# Designing a nanobody against an Oceanicaulis TIGR02301 family protein

The nanobody covers a mostly helical surface of a TIGR02301 family protein from unclassified Oceanicaulis, with a loop near the target's N-terminus at one edge. Charged and nonpolar side chains lie close together on this surface. Nothing here is measured: the structures are computed, and each mutation's effect is inferred from how a model rates the interface.

Target sequence, possibly a single domain: MRPLILAFGLMLAFAPLGEAQKLVRPPEYQDPYPVESLARVMGEMHYLDFACKGRQSQAWRDAMVELLDHEAPTRGGYRQRLVDRFNEGFRIQERRSPRCGAEEEMVRQTLAIEGEALSEQLRRTYLQ

Starting nanobody: EVQLVESGGGLVQAGGSLRLSCVASGINANLYRAAWYRQPPGNERDWVATIASRYTGYADSVKGRFTVSRDNAKNTLYLQMNSLEPEDTATYYCWDFDSDIWGQGTLVTVSS

Co-folded model of the target and the binder:
Amino acid sequence: MRPLILAFGLMLAFAPLGEAQKLVRPPEYQDPYPVESLARVMGEMHYLDFACKGRQSQAWRDAMVELLDHEAPTRGGYRQRLVDRFNEGFRIQERRSPRCGAEEEMVRQTLAIEGEALSEQLRRTYLQ
Amino acid sequence: EVQLVESGGGLVQAGGSLRLSCVASGINANLYRAAWYRQPPGNERDWVATIASRYTGYADSVKGRFTVSRDNAKNTLYLQMNSLEPEDTATYYCWDFDSDIWGQGTLVTVSS
């Protein structure tokens, strides 16, 4: 159930686009802990929203709850490790303290690429 | 002491190719998460390409023409630019995400 649900959720996210994306495939290397890395990226994004879009934004925290419910629905060490990675990501960007505006957008752009790549890795893993 | 040094810019005819290099020195600039930006004359700095977790992403205007890559052994980030157009004329900058350090830039001029 859990692997099938994650695979279906990831499959519903279409990335539009043309021929060039199909020609440039991800490298042979894959992240060994993609769910933990994704949790960290979500934490980094959450700080950016907290600092620059206001404390009311909960989009990344809500996404993290969904990740936890799919990947680690039972309380235990793995669930806690994912929470720890999210909080680590938040602290990384908190220490960096990017200025809102252009600097924040540069940081956000890089994190978006990383997060999209991790999500695509998970999708391929579950479909195969 | 930590620097990013871009090179490989120059004058090229439309349709030509260039390969830019960005060499990182020092222990804090790792180019593991890194990006190329460019600043056309009289304009703001625009995103070009990013490498992160060995995955790559590109601005729509350069997809299929530009390829970003990294050589870990040389601590070097590359931008292979093919099918260059006059609109690609800009100063190209390398940026290391983790250290938040920019290079000084390398000028690319694409003539008709």

Numbering is sequential along each chain, with no antibody scheme. At the start, binder Y37, W47, W95, F97 and W102 rest on the target helix carrying M106, V107, Q109, T110 and L111, and CDR2 continues along it. Binder R33 pairs with target E44 and E114. Each trial mutates the current lead, initially this design, and is compared with it.

## Trial 1

R54→E, G57→V and D100→G together are expected to reduce affinity. In the lead, CDR2's R54 lies against target Y29, G57 grazes target I113, and CDR3's D100 forms a salt bridge with target R96. Glycine cannot make that bridge, but the variant has no reliable placement to show which change matters.

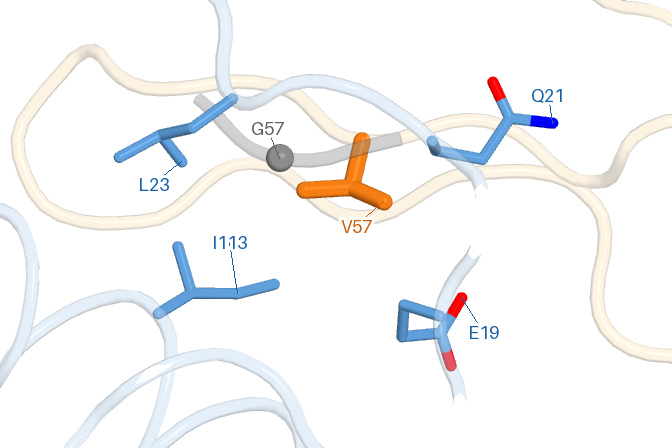
G57→V near target E19, Q21, L23 and I113, with the old side chain gray, the new one orange and target residues blue. The close-ups each come from a single predicted structure, whose polar contacts are dashed; some don't hold up in repeat predictions, and the text doesn't count them.

## Trial 2

Combining G57→N, F97→L and D98→L is expected to reduce affinity sharply. Binder G57 and D98 make only glancing contacts, whereas F97 covers target V107, T110 and L111 and hydrogen-bonds to target R96 through backbone. Leucine may cover less than the ring does, though the modelled complex is too uncertain to tell.

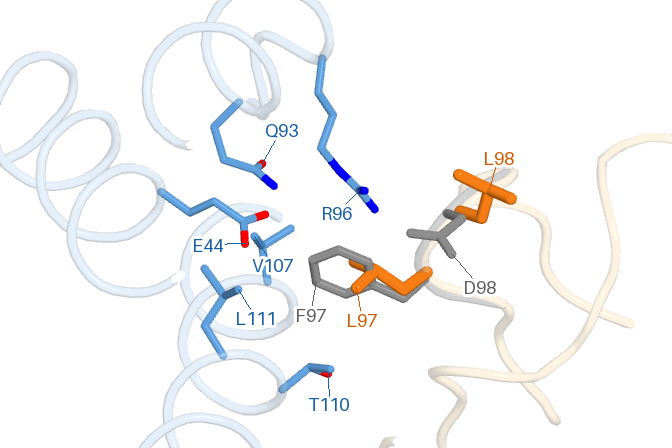
F97→L and D98→L, overlaid on the lead's pose, with target R96, V107, T110 and L111.

## Trial 3

With R33→K, A52→H and R54→K, affinity is expected to fall steeply. Lysine keeps the charge of CDR1's R33 but lacks the forked tip suited to bridging target E44 and E114. Histidine may also crowd the spot where binder A52 meets E114. No dependable pose emerges to test either idea.

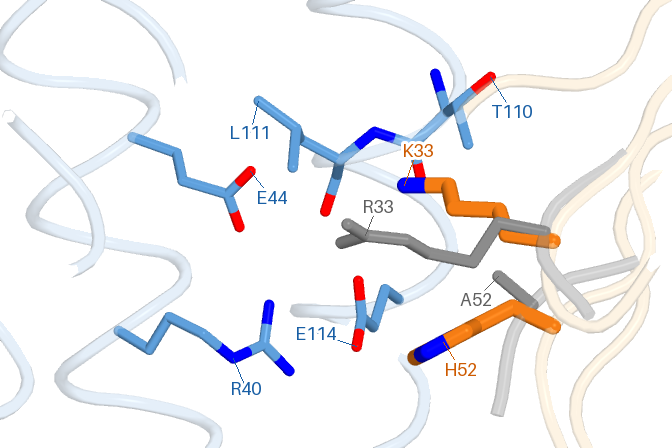
R33→K and A52→H, overlaid on the lead's pose, with target R40, E44 and E114.

## Trial 4

The CDR2 pair A52→V and Y55→N is expected to enhance affinity. Valine keeps alanine's contact with target E114 and also reaches I113, a good nonpolar match. Asparagine still touches target A117 but gives up tyrosine's hydrogen bonds to Q121 and R124.

The binder shifts, bringing its R54 against target E28. Binder R33 loses its bridge to target E44, while binder T50 and W95 leave target T110 and V107, respectively. These trades do not clearly explain the gain. Both mutations are carried forward.

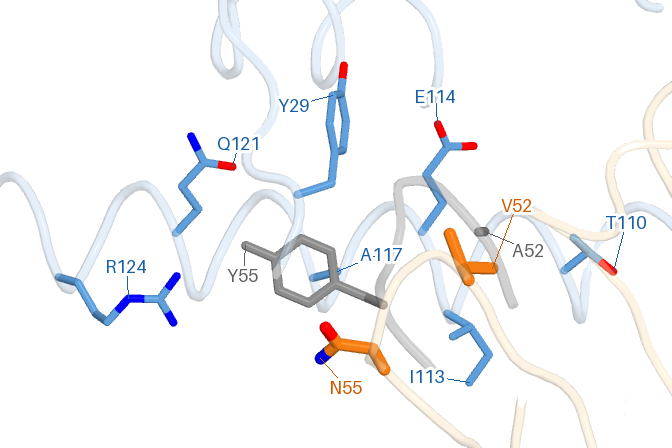
Y55→N and A52→V with target I113, E114, A117, Q121 and R124.

## Trial 5

A large drop in affinity is expected from S53→R, F97→L and D100→Y. CDR2's S53 only brushes target Y29, and arginine needs much more room. In CDR3, the ring over target V107, T110 and L111 disappears along with the charge that pairs with target R96. The new contacts cannot be modelled with confidence.

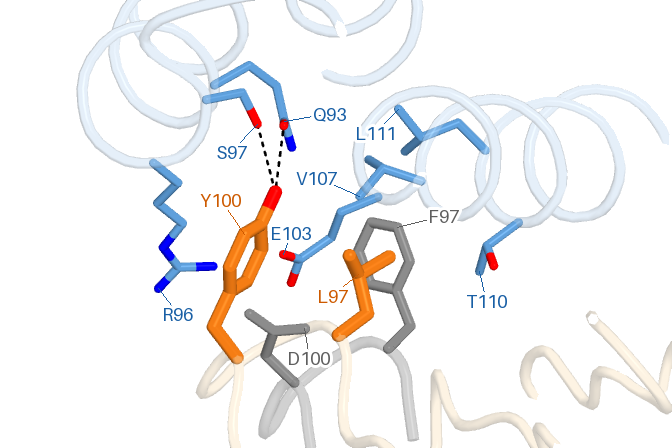
F97→L and D100→Y with target R96, E103, V107, T110 and L111.

## Trial 6

R33→H, W95→I and F97→I are expected to weaken binding greatly, leaving no settled pose. Histidine is short and usually neutral, a poor substitute in the salt bridge to target E114. The isoleucines replace broad CDR3 rings lying on target M106 and the neighboring V107, T110 and L111, so nonpolar character alone may not suffice.

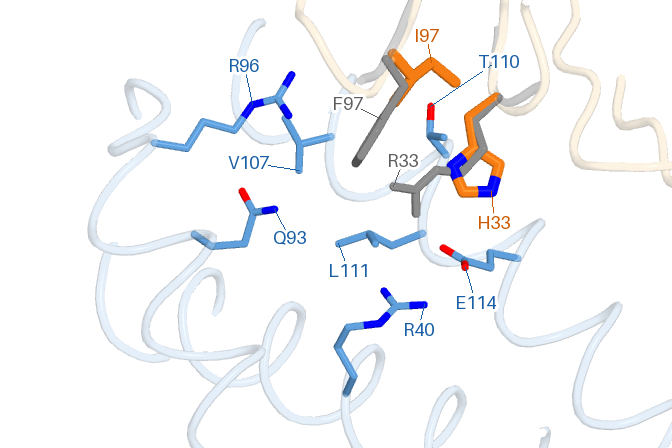
F97→I and R33→H, overlaid on the lead's pose, with target V107, T110, L111 and E114.

## Trial 7

The set R33→Y, V52→T and F97→L is expected to reduce affinity substantially. Tyrosine offers target E114 no positive charge, threonine puts a hydroxyl where valine meets target I113, and leucine removes the ring beside target T110. Any of these could contribute, and the variant's position remains unresolved.

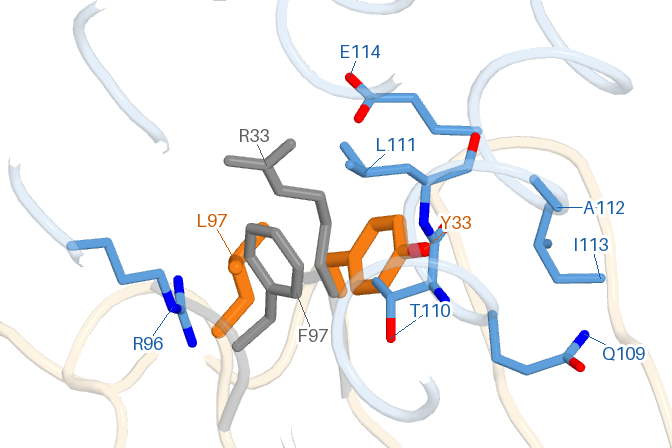
F97→L and R33→Y, overlaid on the lead's pose, with target T110, L111, I113 and E114.

## Trial 8

Pairing T50→S with R54→L is expected to cost a great deal of affinity. Serine lacks the methyl group that may help binder T50 nestle against target I113. Leucine cannot keep the salt bridge that binder R54 now makes with target E28. Both changes are in CDR2, and together they leave the docking uncertain.

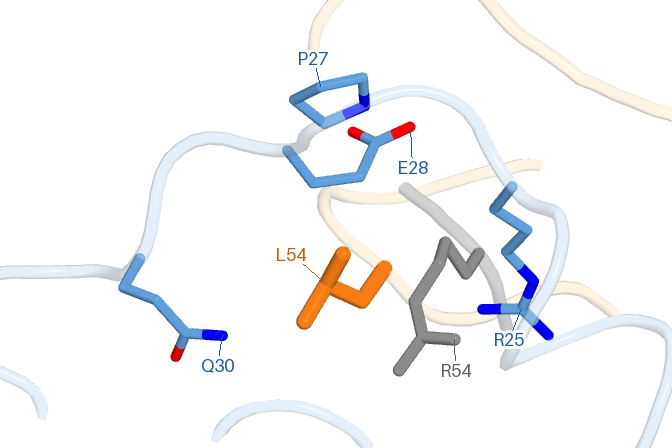
R54→L with target R25, P27, E28 and Q30.

## Trial 9

R54→E with D100→Y is expected to reduce affinity severely. The first puts a negative charge where the lead pairs with target E28, and the second removes the partner of target R96. Repulsion and lost salt bridges are plausible causes, although no trustworthy pose confirms them.

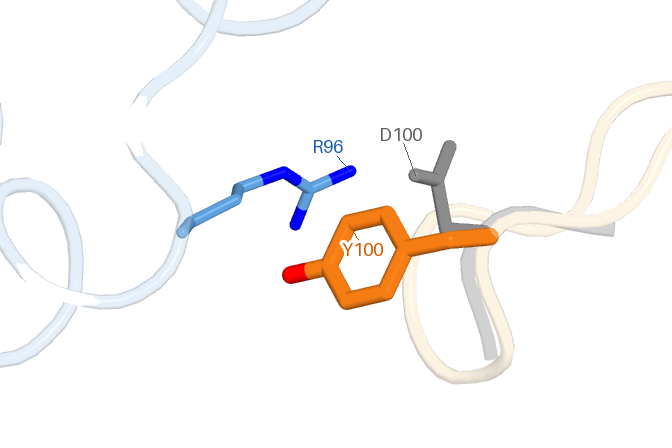
D100→Y, overlaid on the lead's pose, with target R96.

## Trial 10

After T56→W, W95→H and F97→L, much weaker binding is expected. CDR2's T56 has only a passing contact with target I113 and becomes far bulkier. Meanwhile, the CDR3 side chains over target M106, V107, T110 and L111 shrink. The model cannot place this variant securely, so these effects remain entangled.

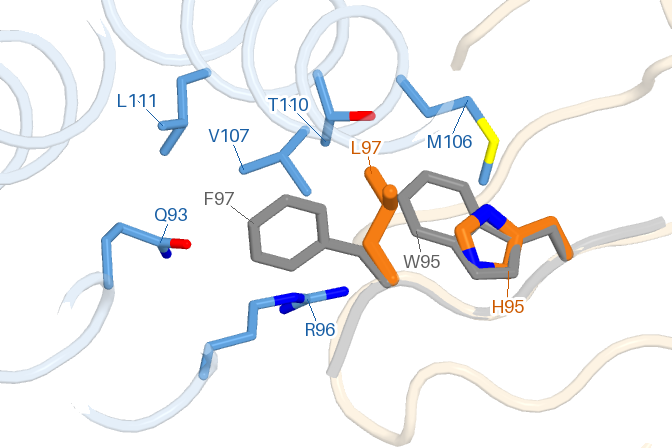
F97→L and W95→H, overlaid on the lead's pose, with target M106, V107, T110 and L111.

## Trial 11

G57→I, D98→Q and D100→K are expected to enhance affinity greatly. Where glycine hardly reached target I113, isoleucine fits against Y29, I113 and A117. Binder position 98, previously without a steady contact, gains a backbone hydrogen bond to target R96.

At binder position 100, aspartate paired with target R96 but sat near the like-charged E103. Lysine instead forms a salt bridge with target E104, hydrogen-bonds to S97 and the R96 backbone, and lies along R96, E103 and V107. Its charge appears to suit this acidic spot despite the nearby arginine.

The pose moves again. Binder Y37 gains a hydrogen bond to target Q109, and binder W47 moves from Q109 to I113, which binder T50 and V52 largely release. All three mutations enter the lead and share the credit.

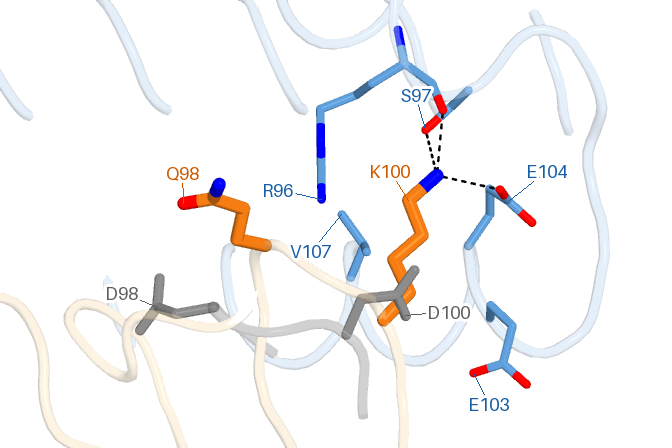
D100→K and D98→Q with target R96, S97, E103, E104 and V107.

## Trial 12

Taken together, N55→T, F97→Y and Q98→Y are expected to reduce affinity heavily. Binder N55 now sits against target Y29 and Q30, hydrogen-bonding to the Q30 backbone, and the shorter threonine may not reach. The tyrosines add a hydroxyl and a bulky ring near target R96. Without a credible pose, the cause stays open.

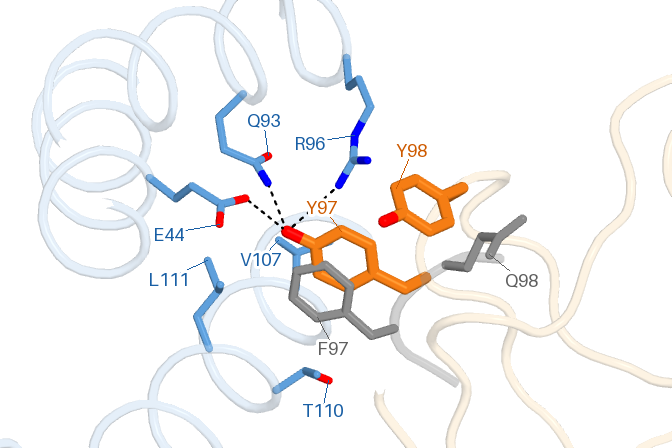
F97→Y and Q98→Y with target R96, V107, T110 and L111.

## Trial 13

V52→A, N55→Y and K100→D, all returns to starting residues, are expected to lower affinity by a wide margin. Alanine offers target E114 less surface, tyrosine may crowd Y29 and Q30, and aspartate brings like charge toward E103 and E104. Binder I57 and Q98 remain but do not secure a pose, suggesting that they depend on their context.

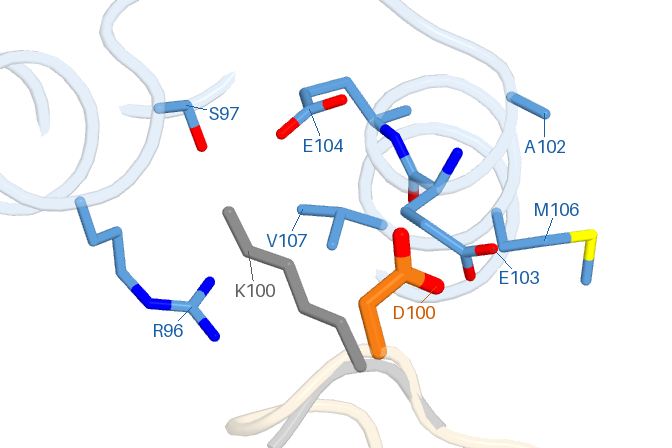
K100→D, overlaid on the lead's pose, with target R96, S97, E103 and E104.

## Trial 14

A major loss of affinity is expected with R33→Y, I57→L and W95→F. The salt bridge to target E114 is no longer possible, a smaller ring replaces the one against target E103 and M106, and the side chain among target Y29, I113 and A117 changes its branching. The predicted complex is too doubtful to judge these separately.

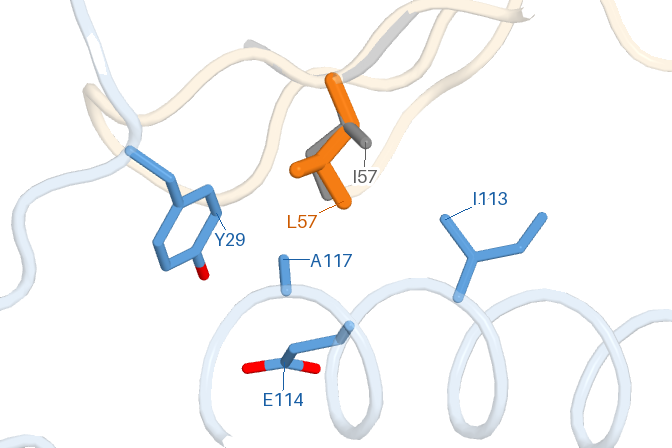
I57→L, overlaid on the lead's pose, with target Y29, I113, E114 and A117.

## Trial 15

Introducing R33→L, F97→L and K100→N is expected to reduce affinity drastically, and no convincing pose results. The binder loses the positive charges that pair with target E114 and E104, as well as the ring between them, which lies on target V107, T110 and L111.

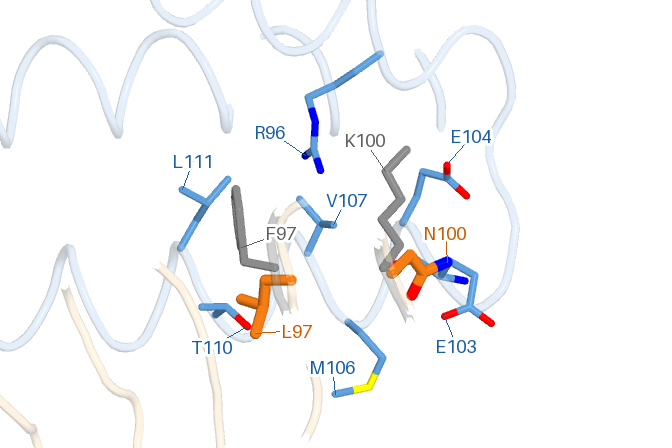
K100→N and F97→L, overlaid on the lead's pose, with target E104, V107, T110 and L111.

## Trial 16

For R33→K, W95→I and K100→Q, affinity is expected to be far lower. Lysine could still pair with target E114, but glutamine cannot form the salt bridge to E104, and isoleucine offers M106 less surface than tryptophan. The placement is unreliable, so these explanations are tentative.

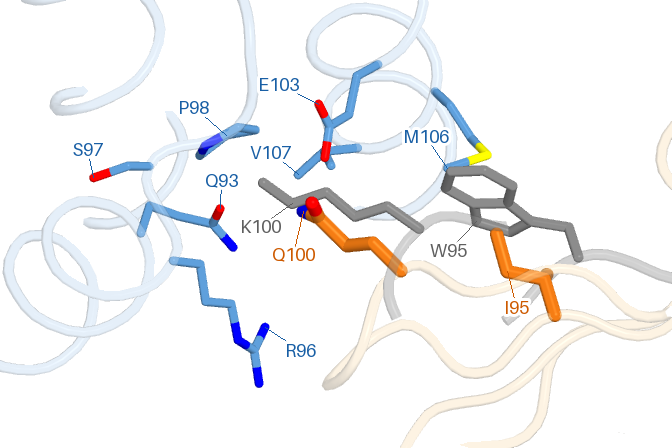
K100→Q and W95→I with target R96, S97, E103, M106 and V107.

## Trial 17

The combination of T50→I, F97→Y and S99→N is expected to enhance affinity. Isoleucine settles against target T110 and I113, which threonine only skimmed. Tyrosine keeps the T110 contact and hydrogen-bonds to target E114, giving up phenylalanine's contacts with R96, V107 and L111. Asparagine hydrogen-bonds to target R96, where serine had no lasting partner.

Elsewhere, binder Y37 gains a hydrogen bond to target T110 while lying less snugly on Q109, and binder W95 and W102 each hydrogen-bond to target E103. All three mutations are kept. F97→Y also appears in trial 12, so that loss may stem from its companions, N55→T and Q98→Y.

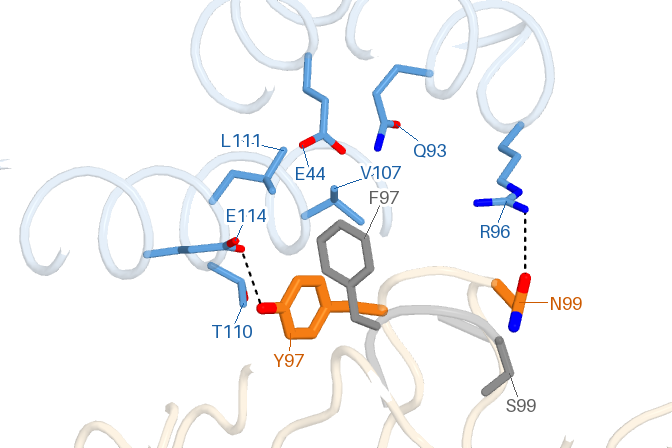
F97→Y and S99→N with target R96, V107, T110, L111 and E114.

## Trial 18

Q98→G, N99→E and K100→R are expected to leave affinity essentially unchanged. Glycine keeps the backbone hydrogen bond to target R96, which needs no side chain. Glutamate turns asparagine's hydrogen bond with R96 into a salt bridge. Arginine retains lysine's links to target S97 and E104, loses the bond to the R96 backbone, and adds a bridge to E103 and a hydrogen bond to Q93. The extra charge pairs bring no net predicted gain, and the current lead stands.

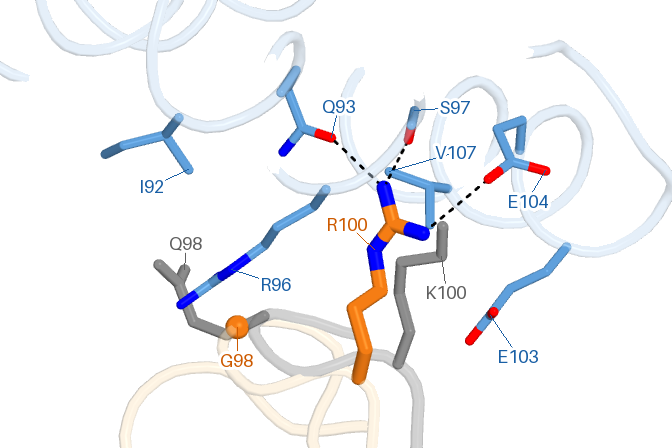
K100→R and Q98→G with target Q93, R96, S97, E103 and E104.

## What the predictions favor

The best design comes from trial 17 and carries T50→I, A52→V, Y55→N, G57→I, F97→Y, D98→Q, S99→N and D100→K. Its interface is confidently modelled, and its predicted affinity is far above that of the start.

Final nanobody: EVQLVESGGGLVQAGGSLRLSCVASGINANLYRAAWYRQPPGNERDWVAIIVSRNTIYADSVKGRFTVSRDNAKNTLYLQMNSLEPEDTATYYCWDYQNKIWGQGTLVTVSS

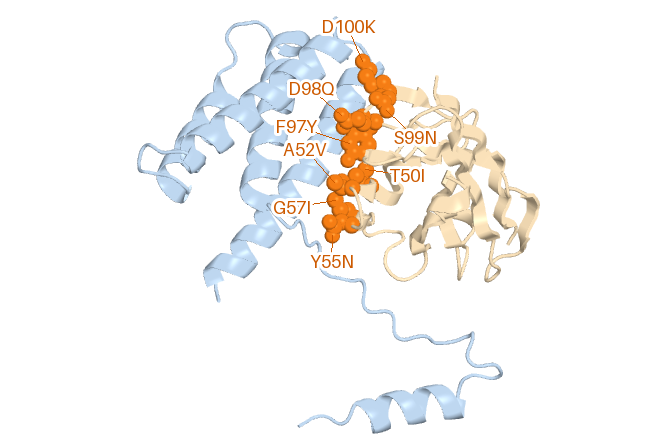
The final complex, with the target pale blue, the binder pale orange and side chains that differ from the start as orange spheres.

No trial changes a single residue, so these preferences are inferred from combinations. Along the target helix from M106 to A117, the predictions favor broad nonpolar cover. Binder Y37, W95 and W102 surround target M106, while binder W47, I50 and I57 meet target I113. Binder V52 rests against target E114, and N55 offers a small polar side chain to the Y29–Q30 loop.

The target's acidic residues favor positive charges and hydrogen-bond donors: binder R33 for E44 and E114, binder Y97 for E114, and lysine or arginine at binder position 100 for E104. Target R96 accepts a backbone bond from binder position 98 and either asparagine or glutamate at 99.

The predictions argue against replacing binder R33 or W95, putting leucine or isoleucine at 97, or removing the positive charge at 100. Replacing binder R54 also fares poorly in every combination tried, although it has no steady contact in the final complex. For binder position 57, valine, asparagine and leucine appear only in variants with lower expected affinity, so isoleucine remains the favored choice.